Researcher: One residue stands out on this target, a DUF2283 domain-containing protein from bacteria: a tyrosine on a β-strand, aromatic and broad, in a neighbourhood rich in acidic side chains. What are we working with?

Modeller: The binder is a nanobody, and both chains are numbered sequentially from the first residue shown.

Target: MKVFYDNEVDAAYIKFSNKKPSQVLELSDGFNVDVNEKKEIIGLEILDASKRIPLDSLFNWAIDKKQFITKRKSA

Starting binder: QVQLQESGGGLVQPGGSLRLSCAASGDIFEFLTMGWYRQSPGKQRELVATITNAGSTKHVYSVKGRFTISRENAKNAWYLQMNSLKPEDTGVYYCHALSFDGKDSWGQGTQVTVSS

The tyrosine is Y13. Structures and outcomes alike are computed: a structure prediction model's interface score, not a laboratory assay, settles every label here.

Researcher: Round one is A to L at position 54, in the binder's CDR2. Is it harmful or helpful to the complex with the target?

Modeller: Helpful, by a large predicted margin, so L54 joins the template. The starting design has no reliable placement on the target, so there are no earlier contacts to compare. With L54, the model settles on a pose where this side chain lies against the target's Y13, V24, N32, V33, D34 and E45. Leucine probably helps by offering more greasy surface than alanine.

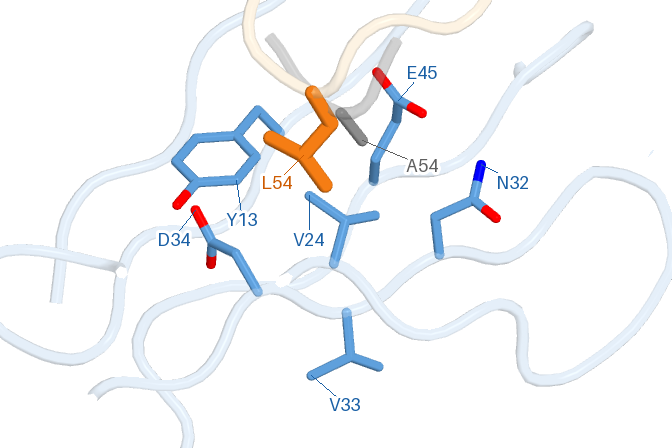
Close-up of A to L at position 54, old side chain gray, new one orange, and the target's Y13, V24, N32, V33, D34 and E45 blue. These views use one predicted model apiece and draw its polar contacts as dashes; some don't hold up in repeat predictions, and the text doesn't count them.

Researcher: Next come two substitutions together: N to H at position 53 in CDR2, and L to F at position 98 in CDR3. Which direction does binding move?

Modeller: Downward, in the prediction, and plainly; the template stays as it was. N53 has no lasting contact with the target, whereas H53 rests on Y13. L98 touches the target's D6, and F98 still does. The contacts listed don't explain the loss, and the pair can't say which substitution causes it.

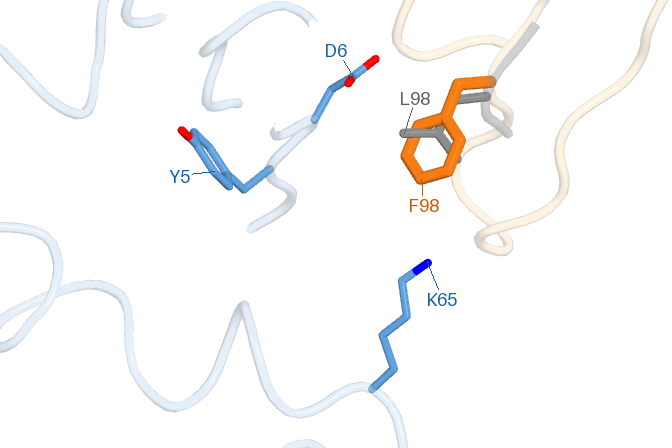
Close-up of L to F at position 98, with the target's Y5, D6 and K65.

Researcher: Then take L to F at position 98 alone. Does it leave the binder binding the target better or worse than the template?

Modeller: Much worse, as predicted, so L98 stays. The template's L98 sits against D6; with F98 the model finds no dependable pose at all. Phenylalanine's larger, rigid ring may not fit where leucine does. Since the previous pair fares less badly, H53 may offset part of the damage.

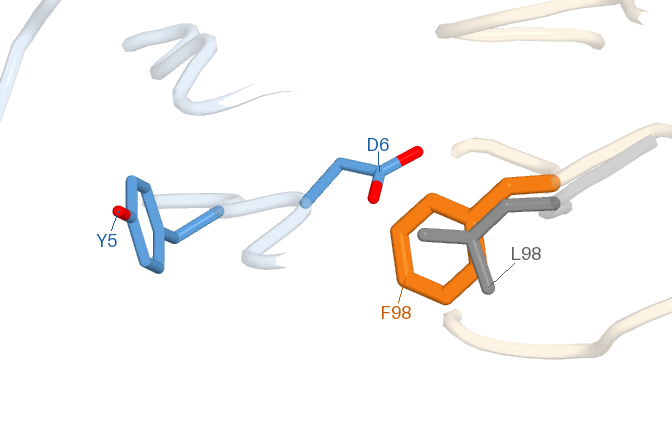
Close-up of L to F at position 98, with the target's Y5 and D6.

Researcher: Round four pairs T to L at position 33, in CDR1, with L to F at position 54. Harmful or helpful?

Modeller: Harmful, with a large predicted drop, and neither is kept. In the template, T33 hydrogen-bonds to D6 and also touches V9, while L54 covers its patch around Y13. The double variant has no trustworthy pose. Leucine can't replace threonine's hydrogen bond, which may contribute, but the two effects aren't separated here.

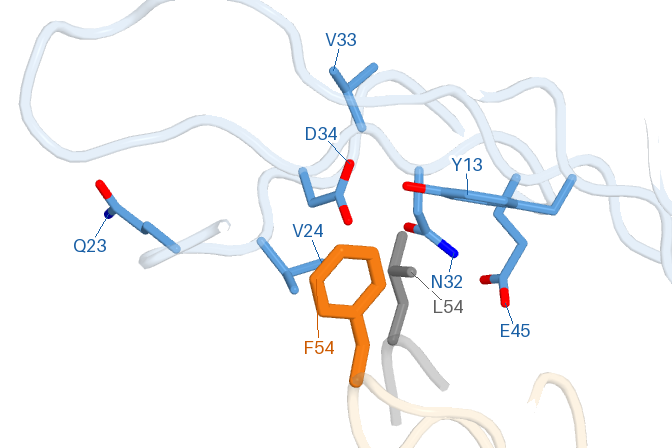
Close-up of L to F at position 54, laid onto the earlier design's pose, with the target's Y13, Q23, V24, N32, V33, D34 and E45.

Researcher: Back to CDR3, with L to Y at position 98. Which way does predicted binding go?

Modeller: Downward, and far. L98's contact with D6 is replaced by no clear placement. Tyrosine carries a hydroxyl that could in principle suit an acidic neighbour, yet it fares no better than phenylalanine here. Ring size is the likelier problem, and the template keeps L98.

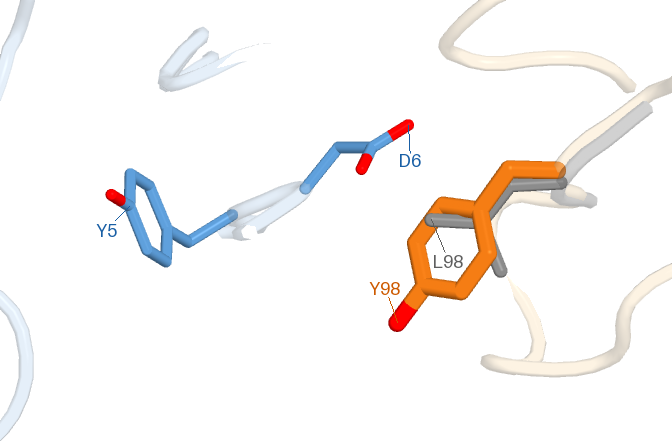
Close-up of L to Y at position 98, with the target's Y5 and D6.

Researcher: Now S to I at position 56 in CDR2, together with F to Y at position 100 in CDR3. Is the binder better or worse off against the target?

Modeller: Much worse, according to the model, and both are dropped. S56 hydrogen-bonds to the target's N32 and E45 and touches L47; F100 lies on F4 and Y13. The variant's pose is too uncertain to read. Isoleucine can't form S56's side-chain hydrogen bonds, a plausible cost, but the share owed to Y100 is unknown.

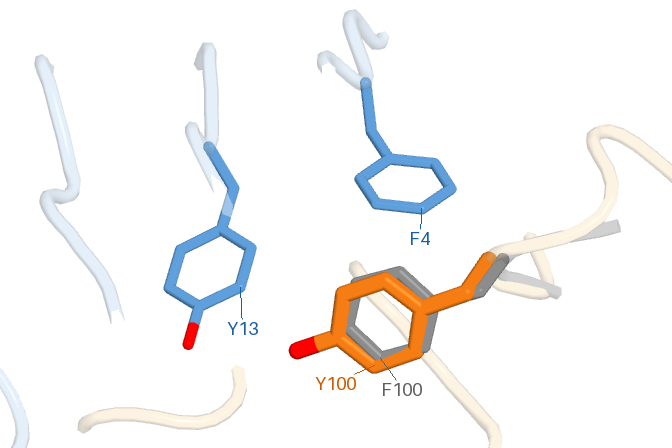
Close-up of F to Y at position 100, laid onto the earlier design's pose, with the target's F4 and Y13.

Researcher: Round seven is N to H at position 53, by itself. Harmful or helpful?

Modeller: Helpful, a plain predicted gain, so H53 enters the template beside L54. N53 makes no steady contact, but H53 rests against Y13, and the binder's F29 now touches the target's P21. Histidine's aromatic ring probably suits the tyrosine better than asparagine's small polar group.

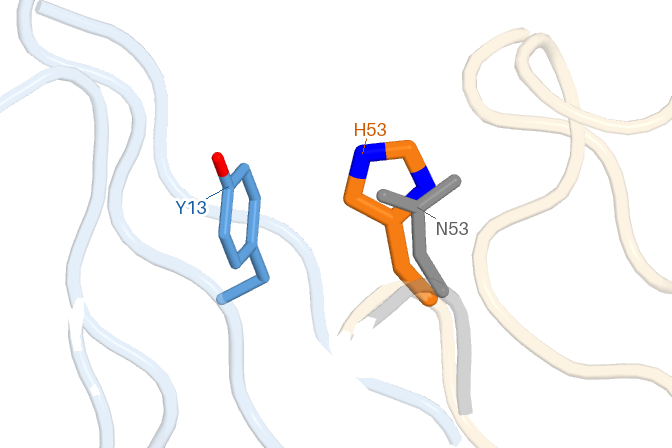
Close-up of N to H at position 53, with the target's Y13.

Researcher: With H53 in place, try L to F at position 54 alone. Which direction does binding move?

Modeller: Steeply downward, in the prediction. L54 touches six target residues, from Y13 across to E45, and F54 leaves no pose worth trusting. The simplest inference is that the ring is too bulky for a spot that leucine fills. L54 remains.

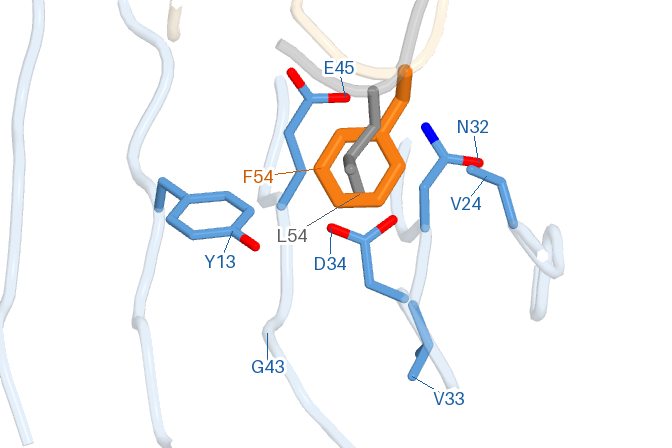
Close-up of L to F at position 54, with the target's Y13, V24, N32, V33, D34, G43 and E45.

Researcher: Two at once again: L to I at position 32, in CDR1, and L to Y at position 54. Better or worse than the template?

Modeller: Far worse, as modelled, and neither goes forward. L32 packs against F4, Y5 and D6, and L54 against its larger patch; the variant settles nowhere with confidence. Tyrosine's bulk at position 54 is a reasonable suspect, given F54, but this pair doesn't prove it.

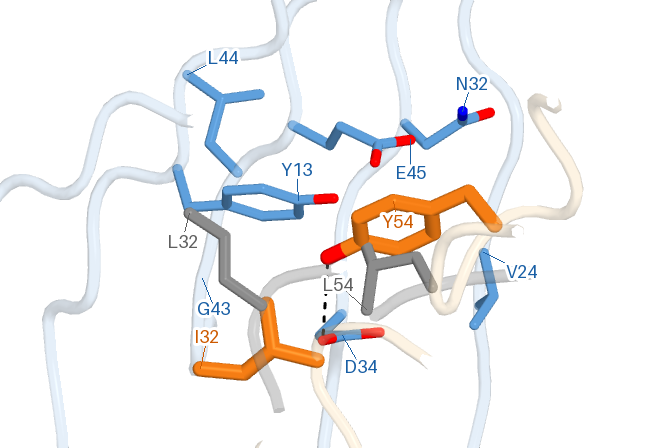
Close-up of L to I at position 32 and L to Y at position 54, with the target's Y13, V24, N32, D34, G43, L44 and E45.

Researcher: What of L to M at position 32 on its own? Harmful or helpful?

Modeller: Harmful, a plain predicted loss, so L32 stays. M32 keeps L32's contacts with F4, Y5 and D6 and even adds A12. Elsewhere, F29 lets go of P21. One lost contact and one gained don't clearly account for the result.

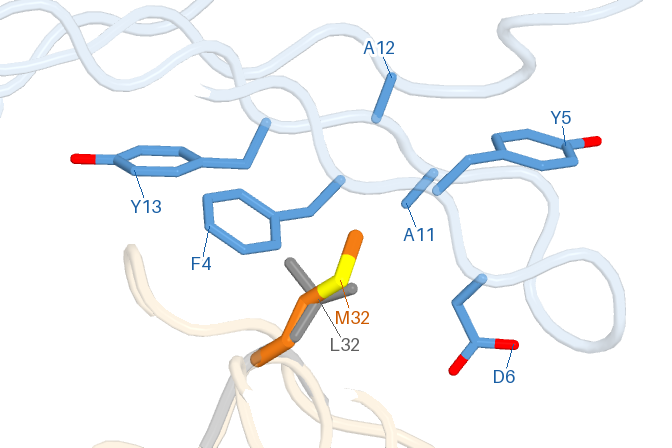
Close-up of L to M at position 32, with the target's F4, Y5, D6, A11, A12 and Y13.

Researcher: Round eleven combines L to Y at position 54 with L to F at position 98. Which way does it go?

Modeller: Downward, by a wide predicted margin, and the template is unchanged. L54's broad contact and L98's touch on D6 both give way to an unreliable pose. F98 is already costly alone in the earlier template, so an aromatic there is a likely contributor; Y54's own share can't be read from this pair.

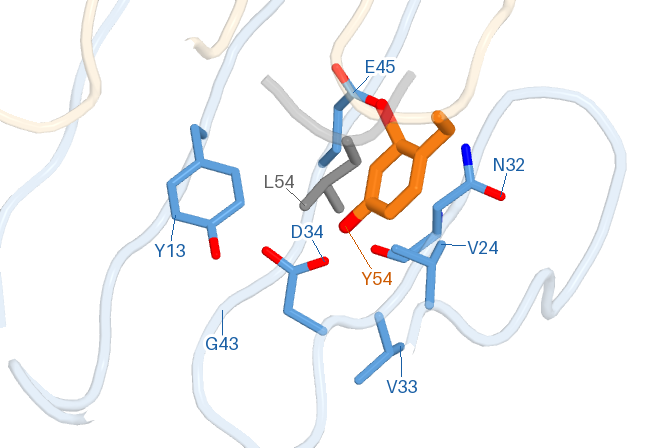
Close-up of L to Y at position 54, with the target's Y13, V24, N32, V33, D34, G43 and E45.

Researcher: Next is L to Q at position 32. Does the binder hold the target better or worse?

Modeller: Worse, plainly so in the prediction, and it isn't kept. Q32 still touches F4 and hydrogen-bonds to the backbone of A11, but L32's contacts with Y5 and D6 are gone. L54's backbone also gains a hydrogen bond to E45. Those new bonds evidently don't compensate, perhaps because a polar side chain suits the aromatic F4 and Y5 less well.

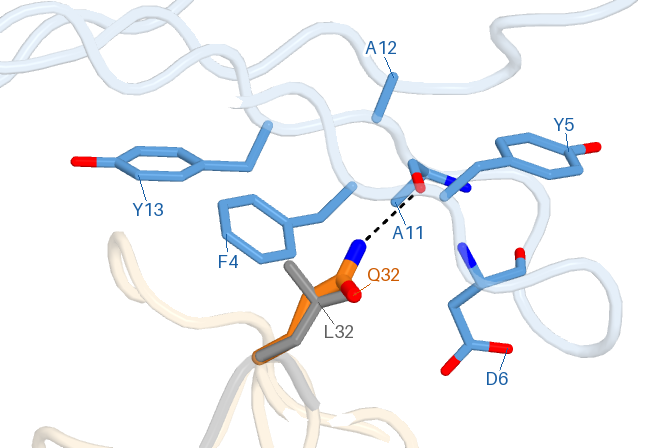
Close-up of L to Q at position 32, with the target's F4, Y5, D6, A11, A12 and Y13.

Researcher: Then L to W at position 32, along with T to H at position 52 in CDR2. Harmful or helpful?

Modeller: Harmful, and heavily, by the model's reckoning; both revert. L32 covers F4, Y5 and D6, while T52 hydrogen-bonds to E45. No confident arrangement survives the swap. Both replacements are much larger, so crowding is plausible, though either could be responsible.

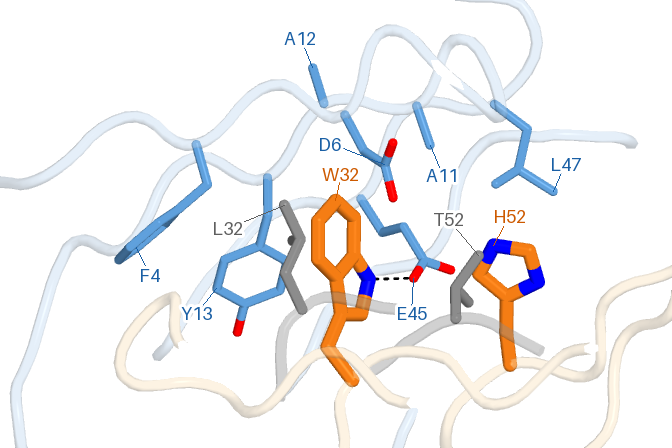
Close-up of L to W at position 32 and T to H at position 52, with the target's F4, D6, A11, A12, Y13, E45 and L47.

Researcher: L to I at position 32 now comes alone. Which direction does binding move?

Modeller: Downward, a plain predicted loss, so L32 holds its place. I32 keeps F4 but loses Y5 and D6. The backbones of H53 and L54 gain hydrogen bonds to E45, while S56 loses its own to that residue. Isoleucine is as greasy as leucine, so its different shape probably explains the thinner contact.

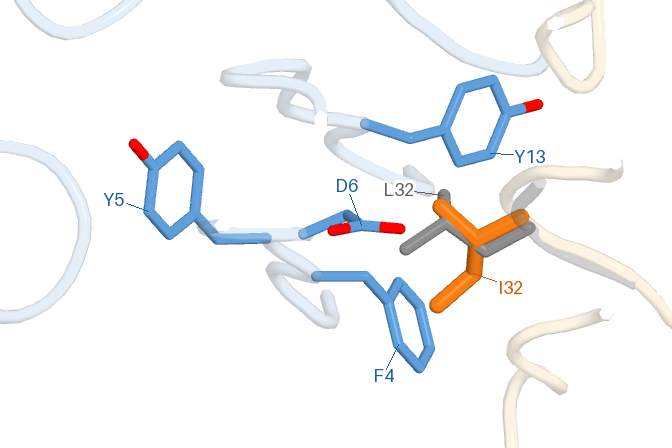
Close-up of L to I at position 32, with the target's F4, Y5, D6 and Y13.

Researcher: Round fifteen is L to V at position 54. Better or worse than the template?

Modeller: Much worse, in the prediction, and L54 stays. V54 still reaches Y13, V24 and E45 but loses N32, V33 and D34, and L32 loses Y5 and D6. Valine is greasy but smaller, so it likely covers too little of the patch.

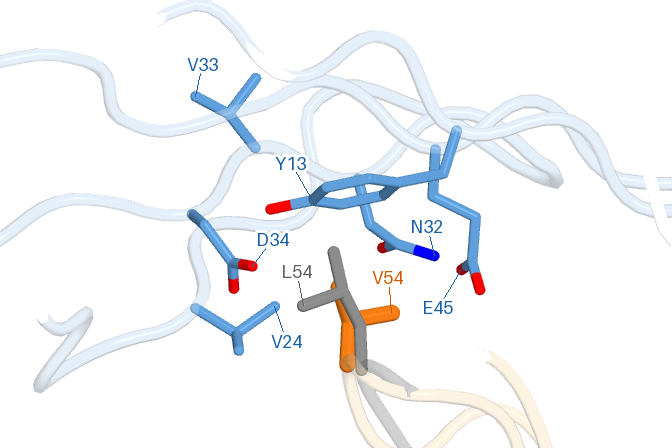
Close-up of L to V at position 54, with the target's Y13, V24, N32, V33, D34 and E45.

Researcher: F to N at position 29, in CDR1, arrives with L to Y at position 54. Harmful or helpful?

Modeller: Harmful, by a large predicted margin; the template keeps F29 and L54. F29 touches P21, and L54 covers its six residues. The variant has no settled pose. Y54 is in a third failing combination, consistent with a poor fit, but N29's effect stays hidden.

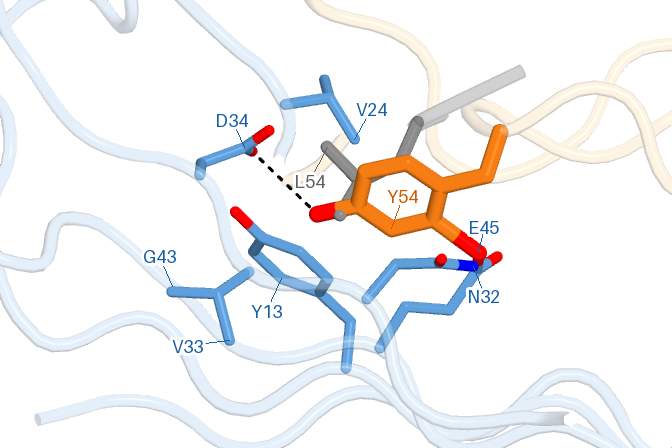
Close-up of L to Y at position 54, with the target's Y13, V24, N32, V33, D34, G43 and E45.

Researcher: T to G at position 33 is next, alone. Which way does binding go?

Modeller: Far downward, as computed, and T33 stays. T33's hydrogen bond to D6 and its contact with V9 disappear, leaving G33 only a faint touch on D6. L32 loses Y5, L98 loses D6, and S56 loses its bond to E45; a new bond from L54's backbone to E45 doesn't make up for it. Glycine has no side chain to do threonine's work.

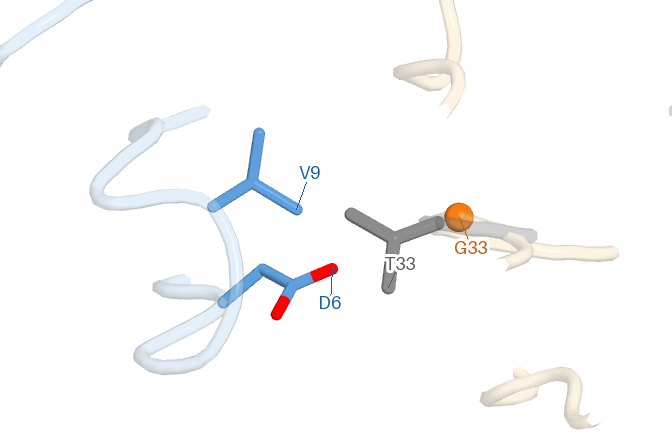
Close-up of T to G at position 33, with the target's D6 and V9.

Researcher: Now F to R at position 29 with T to D at position 50, in CDR2. Better or worse?

Modeller: Much worse, the model predicts, so neither is carried on. R29 loses F29's contact with P21. D50 still touches V9, as T50 does, but L32 loses D6 and T33 loses V9. A negative charge near this acidic surface may be unfavourable, though the pair leaves that unproven.

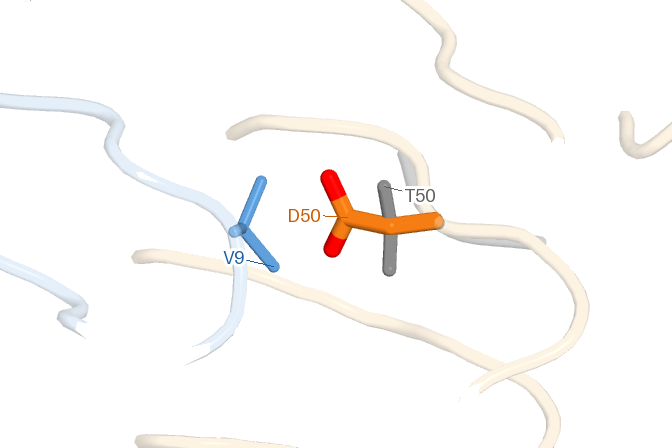
Close-up of T to D at position 50, with the target's V9.

Researcher: Last, F to N at position 29 with T to P at position 50. Harmful or helpful?

Modeller: Helpful, a plain predicted gain, and both enter the template. N29 gives up the contact with P21, while P50 touches V9 just as T50 does. The contacts don't explain the improvement, and the pair can't say which substitution earns it.

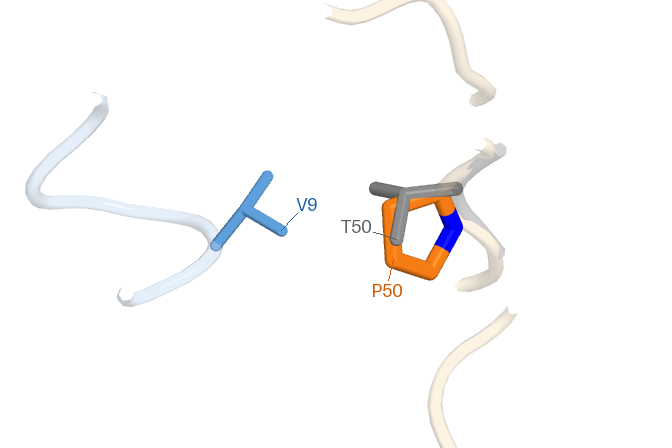
Close-up of T to P at position 50, with the target's V9.

Researcher: So which design finishes best, and what does it carry?

Modeller: This last one, predicted to be far better than the start, with N29, P50, H53 and L54 as its changes.

Final binder: QVQLQESGGGLVQPGGSLRLSCAASGDINEFLTMGWYRQSPGKQRELVAPITHLGSTKHVYSVKGRFTISRENAKNAWYLQMNSLKPEDTGVYYCHALSFDGKDSWGQGTQVTVSS

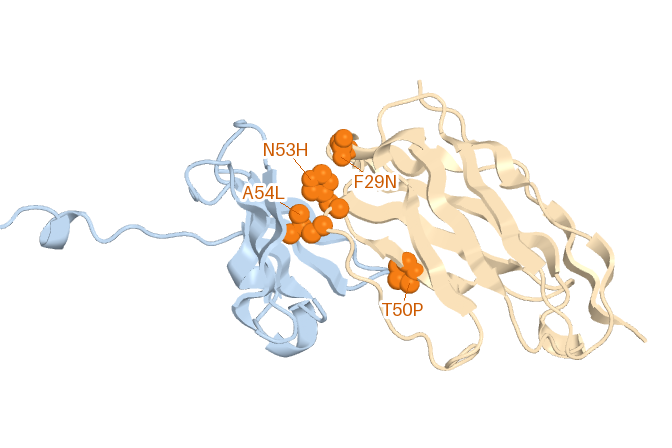
The whole final complex, target pale blue and binder pale orange, with the side chains that differ from the start as orange spheres.

Researcher: What does this target want from a binder?

Modeller: The predictions favor a leucine at position 54, over Y13, V24 and the strand residues near them. Alanine and valine look too small and phenylalanine too large; tyrosine fails too, though only in combinations. Position 98 also favors leucine, beside D6, over either aromatic tested. Position 32 wants leucine against F4 and Y5: methionine, isoleucine and glutamine each cost something alone.

Researcher: And the polar positions?

Modeller: Keep T33, which bonds to D6; glycine there is costly. S56 and T52 bond to E45, and S56 also to N32, so keeping them is sensible, though their replacements are only tested in pairs. The same doubt covers F100, which rests on F4 and Y13. K58 bonds to the backbone of V9 and is never varied. At position 53, an aromatic histidine facing Y13 is favored over asparagine.

Researcher: What about positions 29 and 50?

Modeller: N29 with P50 is favored as a pair, and R29 with D50 is not; no round separates them. The broad advice is to fill the greasy patch with side chains of the right size, keep polar partners for D6 and E45, and avoid bulky rings at positions 54 and 98. Whether any of these designs really binds is still unknown.